# Minibinder substitutions against a FeoA-like domain

The binder covered a surface of the target made of a strand, the charged residues around it and a hydrophobic patch on the neighbouring helices. The target was a ferrous iron transporter FeoA-like domain-containing protein from Vagococcus, possibly a single domain of it. All structures here were modelled, so every effect on binding is a prediction and none is a measurement.

Target sequence: MQLTEAVIGQKYYVSELLLTGSSERHLANLGLVAGAPIRVISKKKSGDYIVKVKDSRLAMDDRVVNQIRITSEERQNQVPQTLAEISVGDSVVVDKIVGPKEVKRRLMDMGLTAGTPVVIRKVAPLGDPLELSVRGYELTLRKTEAETIMVKEG

Starting binder, 80 residues: GYDIRRILARYVQYFIVRPERAREIARDALRDAVREEGISVSEVEREIERLVDEIVDEMRRNGSLFLEIDENGGHIVYPQ

This is the structural model for those sequences.
């Protein structure tokens, strides 16, 4: 549903942002990403809104407002994390792989399929390579490969 | 007096607005912030209007995110 359909004060979750490129990145830095909780604080007839995302209130004009889709459903609305963002010693579960088909096929052939538990064993100083444990096997990934693997807490 | 700038800062942290809307949206946010504090807008209306100009100028220097910041027509965080 569109953000303009939100009931003021009611909790929703971002389902999609229609922005791309640097705009999408800037919004992500503010916590405005798919899966993030969002509330409309104020709506104006001019189409500008104030919304709450994480610990911040954002004043947005009508162009930004119209690029945000929301849902009332909480399921799978968590902020996305990649395997490259996970700390050493933490255990996570593979959610999906978002990348070129050849990369996705290769990683899945290595056992990194949806639902698979993974533990980060070592990470080199620049985040590359990563050493991980998958069902008792040791795997080494480049940072760029780990960035294509979306994860959730296990 | 009231410290209207601090009241706004507690109320809204970022402006993601195109340049031609910045003044109007900053004014609306200031009025909302003042109302949330229980202060009559009429008591501080002159101060709000002066502060709107300062806030828009500050946005230009140090910025809020604007929608059109990209390779094809993006803008900086505040109006130029």
């Amino acid at each position: 549903m569109q953000l303009t359909e939100a009931v003021i004060g009611q909790k929703y979750y971002v389902s999609e942002l229609l922005l791309t490129g640097s705009s999408e990145r800037h919004l992500a830095n503010l916590g405005l990403v798919a899966g993030a909780p969002i509330r409309v604080i104020s709506k104006k007839k001019s189409g500008d809104y104030i919304v709450k995302v994480k610990d911040s209130r954002l004043a947005m004009d009508d162009r930004v407002v119209n690029q945000i889709r929301i849902t009332s459903e909480e399921r799978q609305n968590q902020v996305p994390q990649t395997l490259a963002e996970i700390s050493v010693g933490d255990s996570v579960v593979v959610d999906k792989i978002v990348g070129p088909k050849e990369v996705k096929r290769r990683l899945m052939d290595m056992g990194l399929t949806a639902g698979t538990p993974v533990v980060i064993r070592k990470v080199a100083p620049l985040g590359d390579p990563l050493e991980l444990s998958v069902r008792g096997y040791e795997l080494t990934l480049r940072k760029t490969e780990a960035e294509t693997i979306m994860v959730k807490e296990g | 007096g009231y410290d209207i700038r601090r009241i706004l800062a507690r109320y809204v942290q970022y402006f993601i607005v195109r340049p031609e809307r910045a003044r109007e949206i900053a004014r609306d946010a200031l009025r909302d912030a003042v109302r949330e504090e229980g202060i009559s807008v009429s008591e501080v209306e002159r101060e709000i209007e002066r502060l709107v100009d300062e806030i828009v100028d500050e946005m230009r220097r140090n910025g809020s995110l604007f929608l059109e910041i990209d390779e094809n027509g993006g803008h900086i965080v505040y109006p130029q």

In the starting model, the binder's first strand and adjoining loop paired backbone to backbone with the target's Arg57, Ala59 and Asp61. The binder's second helix lay near the target's Lys44, Ser46 and Asp48. Each mutant was made from, and compared with, the best design so far, called the template.

## Alanine 29 to serine

Judged against the template, the mutant with alanine 29 to serine had a predicted hold on the target that was neither firmer nor looser. Ala29, in the binder's second helix, had made no steady contact, and serine only grazed the target's Ile50 and Ala59. These nonpolar side chains probably offered its hydroxyl little. The template was kept.

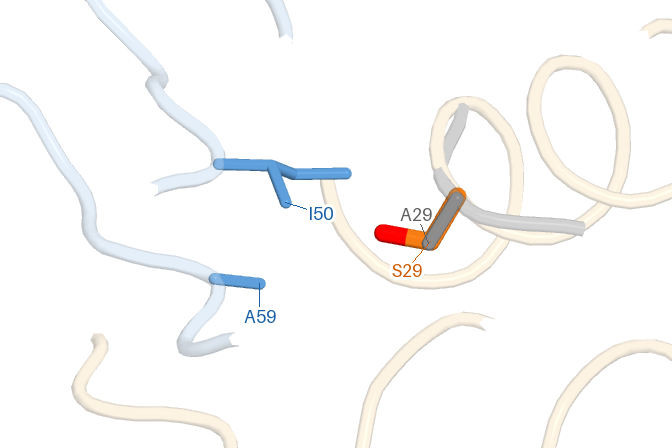
Alanine 29 to serine, with the old side chain in gray, the new one in orange and the target's Ile50 and Ala59 in blue. These views use one predicted model apiece and draw its polar contacts as dashes; a bond that most other predictions lack is treated as absent in the text.

## Glutamine 13 to glutamate

Put simply, glutamine 13 to glutamate made the binder stick less tightly in the prediction. Gln13, in the loop before the first strand, had rested on the target's Ser56 and bonded to the backbone of Arg57 through both its own backbone and its side chain. Glutamate kept the backbone pairing and hydrogen-bonded to Ser56, but the side-chain bond to Arg57 disappeared and the pose shifted. An amide can donate a hydrogen bond and a carboxylate cannot, which may explain why this mutant was dropped.

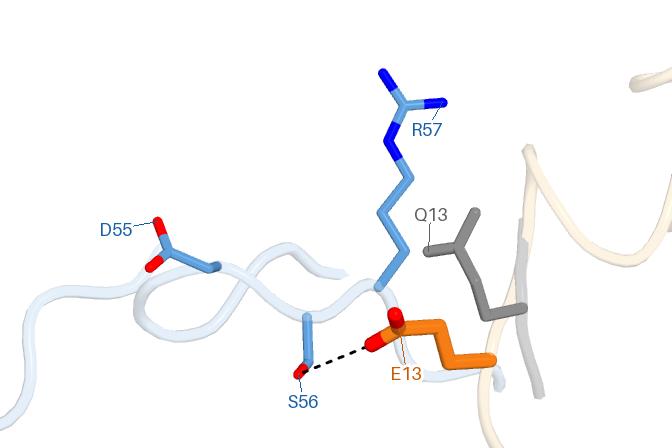
Glutamine 13 to glutamate beside the target's Asp55, Ser56 and Arg57.

## Valine 17 to tyrosine

With valine 17 to tyrosine engineered in, the binder was predicted to be a far looser partner. Val17, just past the first strand, had sat against the target's Met60 and Asp61. The mutant could not be placed reliably on the target, so its contacts were unknown. A large ring may not have fitted so close to the paired backbones, and valine stayed.

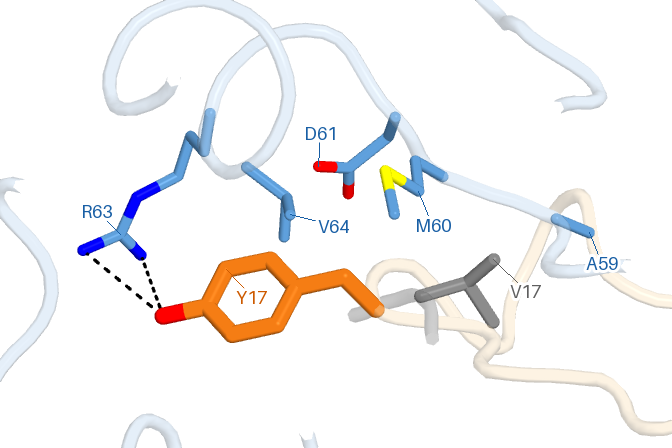
Valine 17 to tyrosine with the target's Ala59, Met60, Asp61, Arg63 and Val64.

## Aspartate 70 to asparagine

With aspartate 70 to asparagine, the modelled binder held the target about as firmly. Neither residue made steady contact from this position in the binder's second strand, so the negative charge seemed to matter little. The template was unchanged.

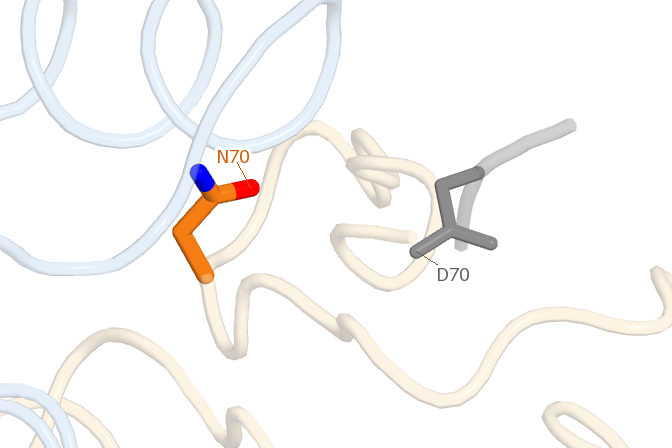
Aspartate 70 to asparagine, with the old binder laid onto the new pose and no target residue close enough to draw.

## Glutamine 13 to phenylalanine

With the template as the baseline, glutamine 13 to phenylalanine sharply lowered predicted affinity. No trustworthy pose emerged to replace glutamine's contacts with the target's Ser56 and Arg57. Like glutamate, phenylalanine has no side-chain donor for the Arg57 backbone, and its bulk may have added to the damage. Glutamine was retained.

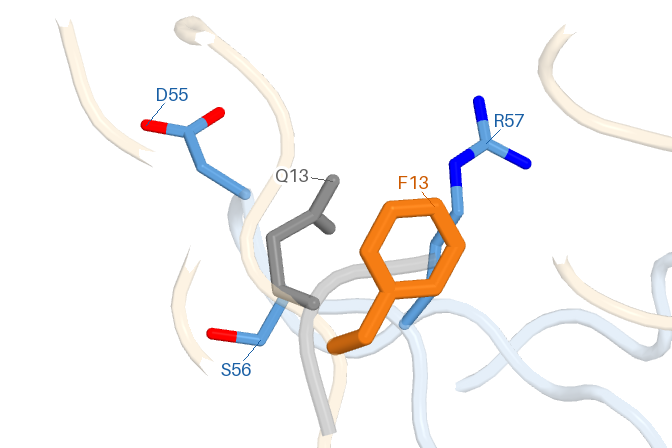
Glutamine 13 to phenylalanine near the target's Asp55, Ser56 and Arg57.

## Leucine 65 to alanine

In the models, leucine 65 to alanine appeared to be neutral for binding. Leu65, in a binder loop, had only brushed the target's Ser23 and His26. Alanine made no steady contact, while the binder's Phe66 settled against Ser23. The leucine apparently contributed little, but the substitution was not carried forward.

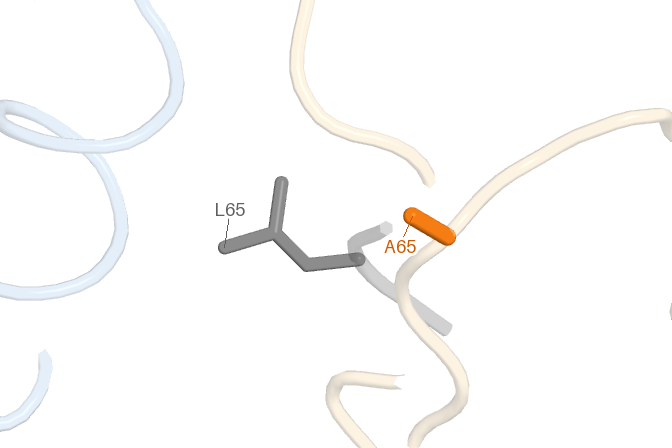
Leucine 65 to alanine, with the old binder superposed on the new pose and no target residue in range.

## Arginine 18 to tryptophan

Arginine 18 to tryptophan left the binder with a looser predicted hold than the template's. Arg18, in the loop after the first strand, had formed a salt bridge with the target's Asp62, despite lying against the like-charged Arg63. Tryptophan kept the backbone hydrogen bond to Asp61 and the packing on Arg63, but could not form the bridge. A new salt bridge from the binder's Glu20 to Arg63 apparently did not compensate, and arginine stayed.

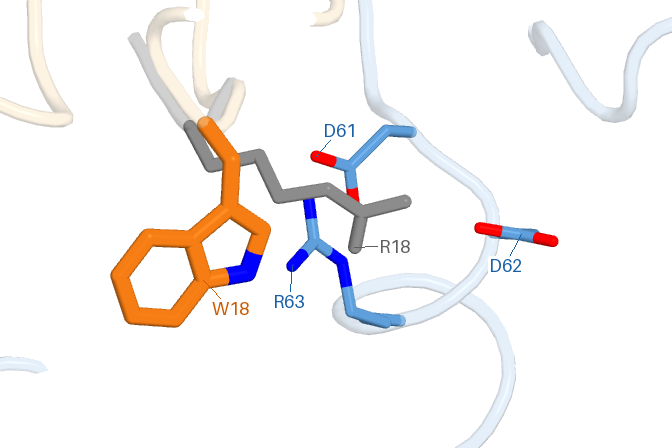
Arginine 18 to tryptophan beside the target's Asp61, Asp62 and Arg63.

## Arginine 18 to lysine

Arginine 18 to lysine was predicted to make the binder stick less tightly. Lysine preserved the positive charge, the backbone bond to the target's Asp61 and the contact with Arg63. Even so, the salt bridge to Asp62 vanished, as did the one from the binder's Arg21 to the same aspartate. This suggested that arginine's reach and broad guanidinium group mattered beyond charge alone. The mutant was discarded.

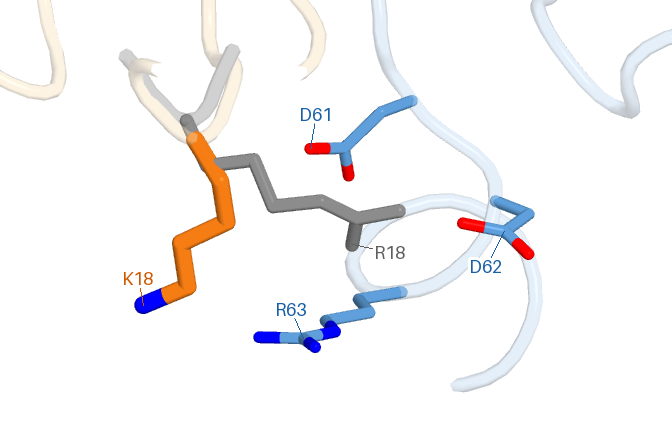
Arginine 18 to lysine with the target's Asp61, Asp62 and Arg63.

## Isoleucine 16 to valine

With isoleucine 16 to valine, the target was expected to find the binder an essentially unchanged partner. Ile16, in the first strand, had reached the target's Leu27, Leu58, Met60 and Val64. The shorter valine touched only Val64 among these, but still paired with the backbone of Ala59 and Asp61. That pairing may have been enough to mask the lost packing. The template stood.

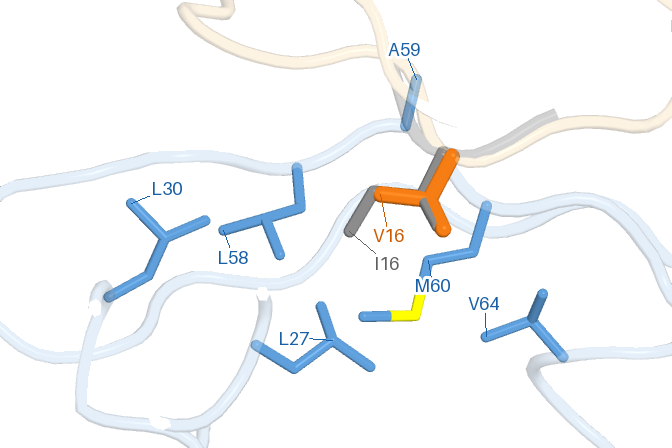
Isoleucine 16 to valine among the target's Leu27, Leu30, Leu58, Ala59, Met60 and Val64.

## Glutamate 36 to aspartate

With glutamate 36 to aspartate, the binder held the target about as firmly in the prediction. Glu36, in the second helix, had formed a salt bridge with the target's Arg57, whereas the shorter aspartate made no steady contact. Surface salt bridges compete with water and often add little, as seemed the case here. Glutamate remained.

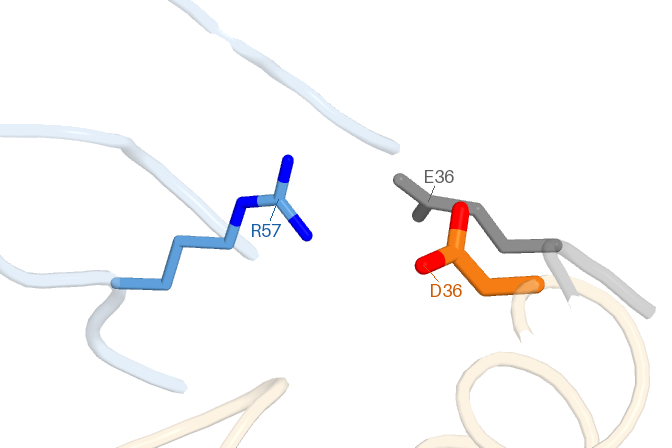
Glutamate 36 to aspartate near the target's Arg57.

## Aspartate 70 to glycine

Aspartate 70 to glycine kept predicted affinity near the template's baseline. The position again made no steady contact, although the binder's Pro79 came to rest on the target's Val64. Together with the asparagine mutant, this suggested a tolerant site. The substitution was not adopted.

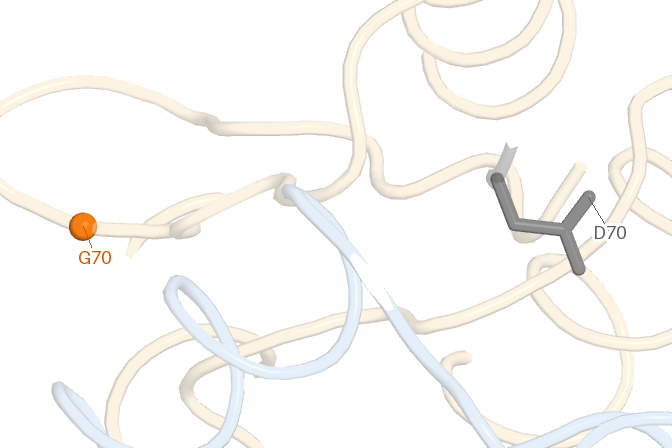
Aspartate 70 to glycine, with the old binder overlaid on the new pose and no target residue near enough to show.

## Valine 12 to glycine

Valine 12 to glycine appeared to compromise predicted binding severely. Val12, in the loop leading into the first strand, had leaned on the target's Ile50, and the mutant had no dependable position on the target. Glycine removes a hydrophobic side chain and frees the backbone, either of which could have unsettled the strand pairing. Valine was kept.

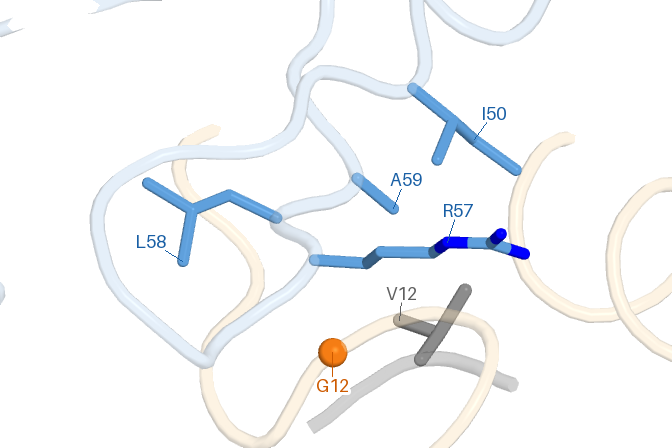
Valine 12 to glycine, with the mutant laid onto the earlier design's pose beside the target's Ile50, Arg57, Leu58 and Ala59.

## Phenylalanine 66 to glycine

Against the template, phenylalanine 66 to glycine left the computed hold about the same. Phe66, in the second strand, had only skimmed the target's Ser23. Glycine made no steady contact, and the binder's Val17 came off the target's Met60. The ring seemed to add little in this design, which remained the template.

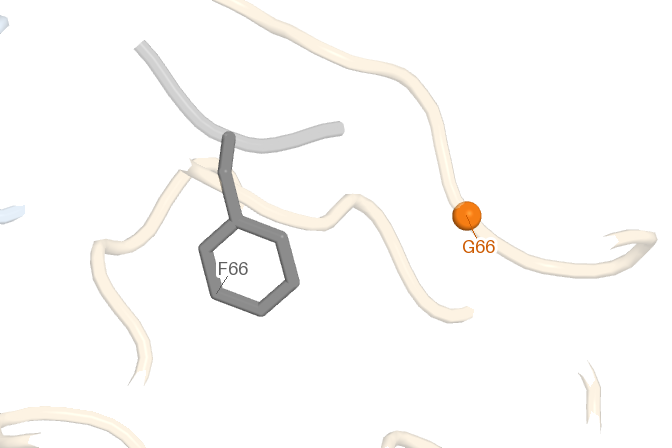
Phenylalanine 66 to glycine, with the old binder placed on the new pose and no target residue within drawing range.

## Arginine 18 to serine

In short, arginine 18 to serine made the modelled binder stick less tightly. Serine kept the backbone bond to the target's Asp61 and added a side-chain hydrogen bond to it, while the binder's Glu20 again paired with Arg63. As with tryptophan and lysine, however, the salt bridge to Asp62 was gone. That shared loss was the likeliest explanation, and arginine was retained.

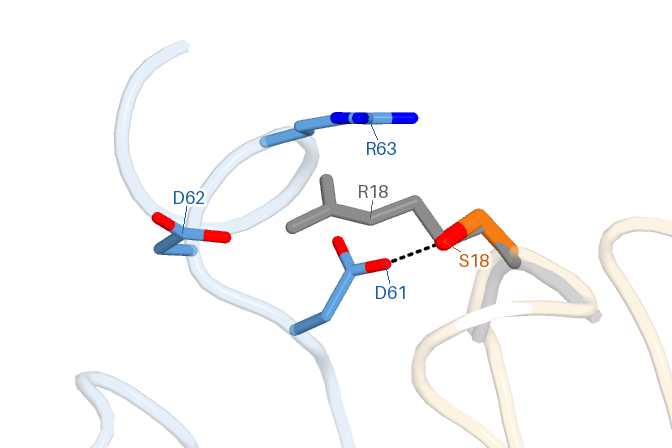
Arginine 18 to serine next to the target's Asp61, Asp62 and Arg63.

## Leucine 65 to asparagine

Engineering in leucine 65 to asparagine made the binder a tighter predicted partner. Asparagine gave up leucine's faint contacts with the target's Ser23 and His26 without making steady ones of its own, and the binder's Ile16 lost touch with Met60. The contacts did not explain the gain. Since alanine had been neutral, asparagine may have offered something particular, perhaps a better fit to the loop's shape. This mutant became the template.

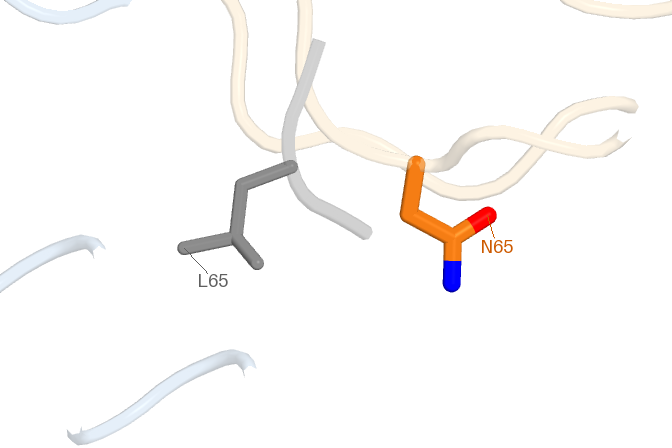
Leucine 65 to asparagine, with the old binder laid onto the new pose and no target residue close enough to draw.

## Isoleucine 16 to leucine

With isoleucine 16 to leucine, the binder was predicted to hold the target more firmly. In the new template, Ile16 had touched the target's Leu27 and Leu58. Leucine kept Leu27 and exchanged Leu58 for Ser23 and Val64, with the backbone pairing intact. The binder's Asn65 also gained a hydrogen bond to Ser23.

Leucine branches farther from the backbone than isoleucine or valine, which may have suited the space between the target's helices. The mutant, carrying Asn65 and Leu16, became the template.

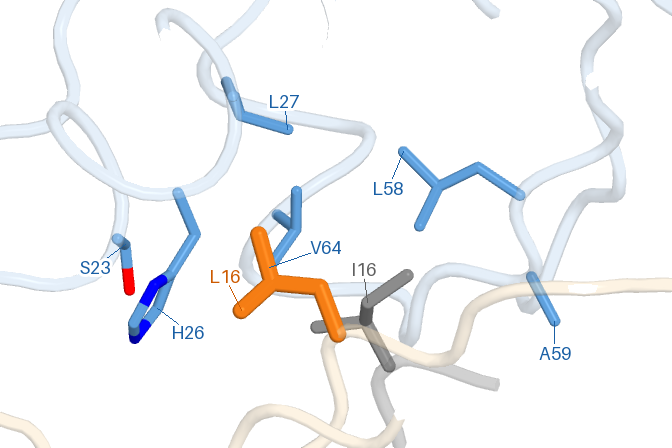
Isoleucine 16 to leucine among the target's Ser23, His26, Leu27, Leu58, Ala59 and Val64.

## Proline 19 to leucine

Relative to the template, proline 19 to leucine greatly lowered predicted affinity. Pro19, at the start of the second helix, had made no steady target contact, yet the mutant yielded no reliable complex. Proline's rigid ring may have set the turn that positioned the binder's Arg18 and Arg21. It was left in place.

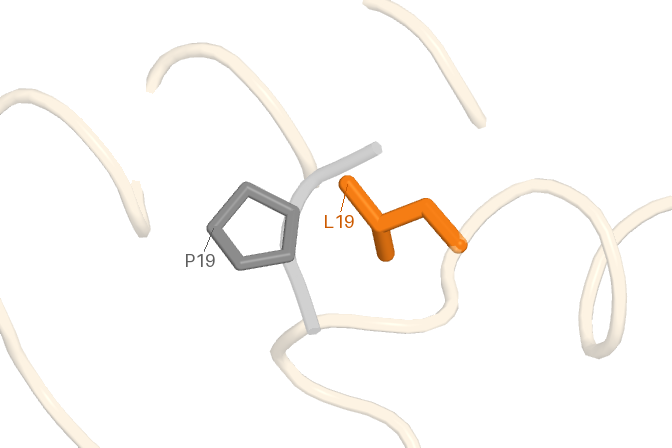
Proline 19 to leucine, with the mutant superposed on the earlier design's pose and no target residue in range.

## Valine 77 to isoleucine

Valine 77 to isoleucine appeared to boost binding in the models. Neither side chain made steady target contact from this position in the third strand, so the contacts offered no explanation. The extra methyl group may have improved packing within the binder. The substitution was carried forward.

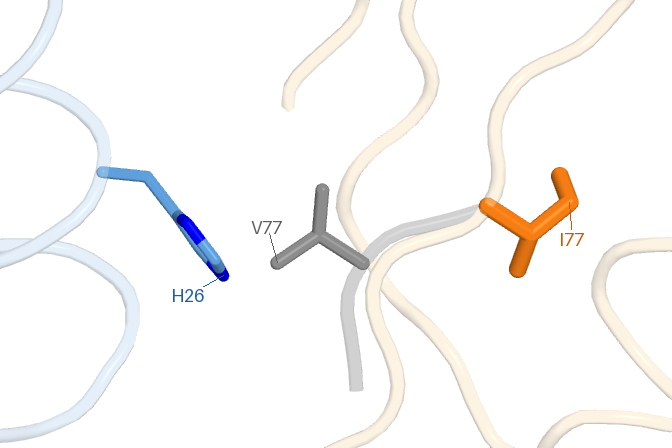
Valine 77 to isoleucine, shown with the target's His26.

## The best design and what the predictions favored

The best design combined leucine 65 to asparagine, isoleucine 16 to leucine and valine 77 to isoleucine. Its predicted binding was far better than that of the starting design, and its interface was modelled with confidence.

Final binder: GYDIRRILARYVQYFLVRPERAREIARDALRDAVREEGISVSEVEREIERLVDEIVDEMRRNGSNFLEIDENGGHIIYPQ

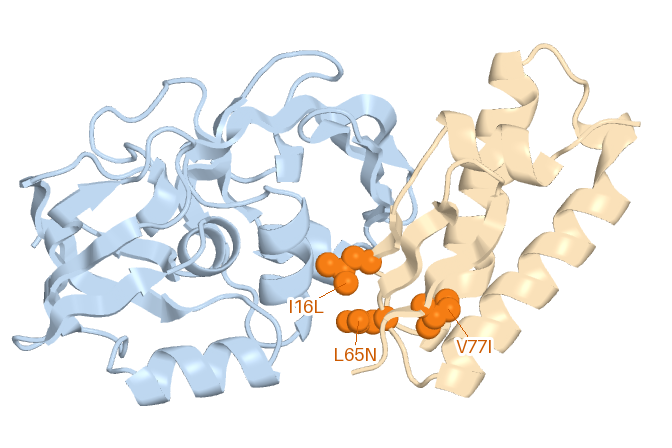
The whole final complex, with the target in pale blue, the binder in pale orange and the side chains that differ from the start as orange spheres.

The predictions favored an interface built on binder residues 12 to 18, paired with the backbone of the target's Arg57, Ala59 and Asp61. Along that stretch they favored a compact hydrophobic residue at 12, glutamine's amide at 13, leucine at 16 facing the target's Leu27 and Val64, and valine at 17. Arginine at 18, bridging to the target's Asp62, beat every replacement tried. The binder's Tyr14 and Phe15 also packed against the target but were never varied.

Outside that stretch, the models preferred proline at 19, asparagine at 65 and isoleucine at 77, possibly through effects on the binder's own structure. Positions 29, 36, 66 and 70 tolerated the substitutions tested. The predictions argued against glutamate at 13, lysine, serine or tryptophan at 18 and, most strongly, aromatic rings at 13 or 17, glycine at 12 and leucine in place of Pro19.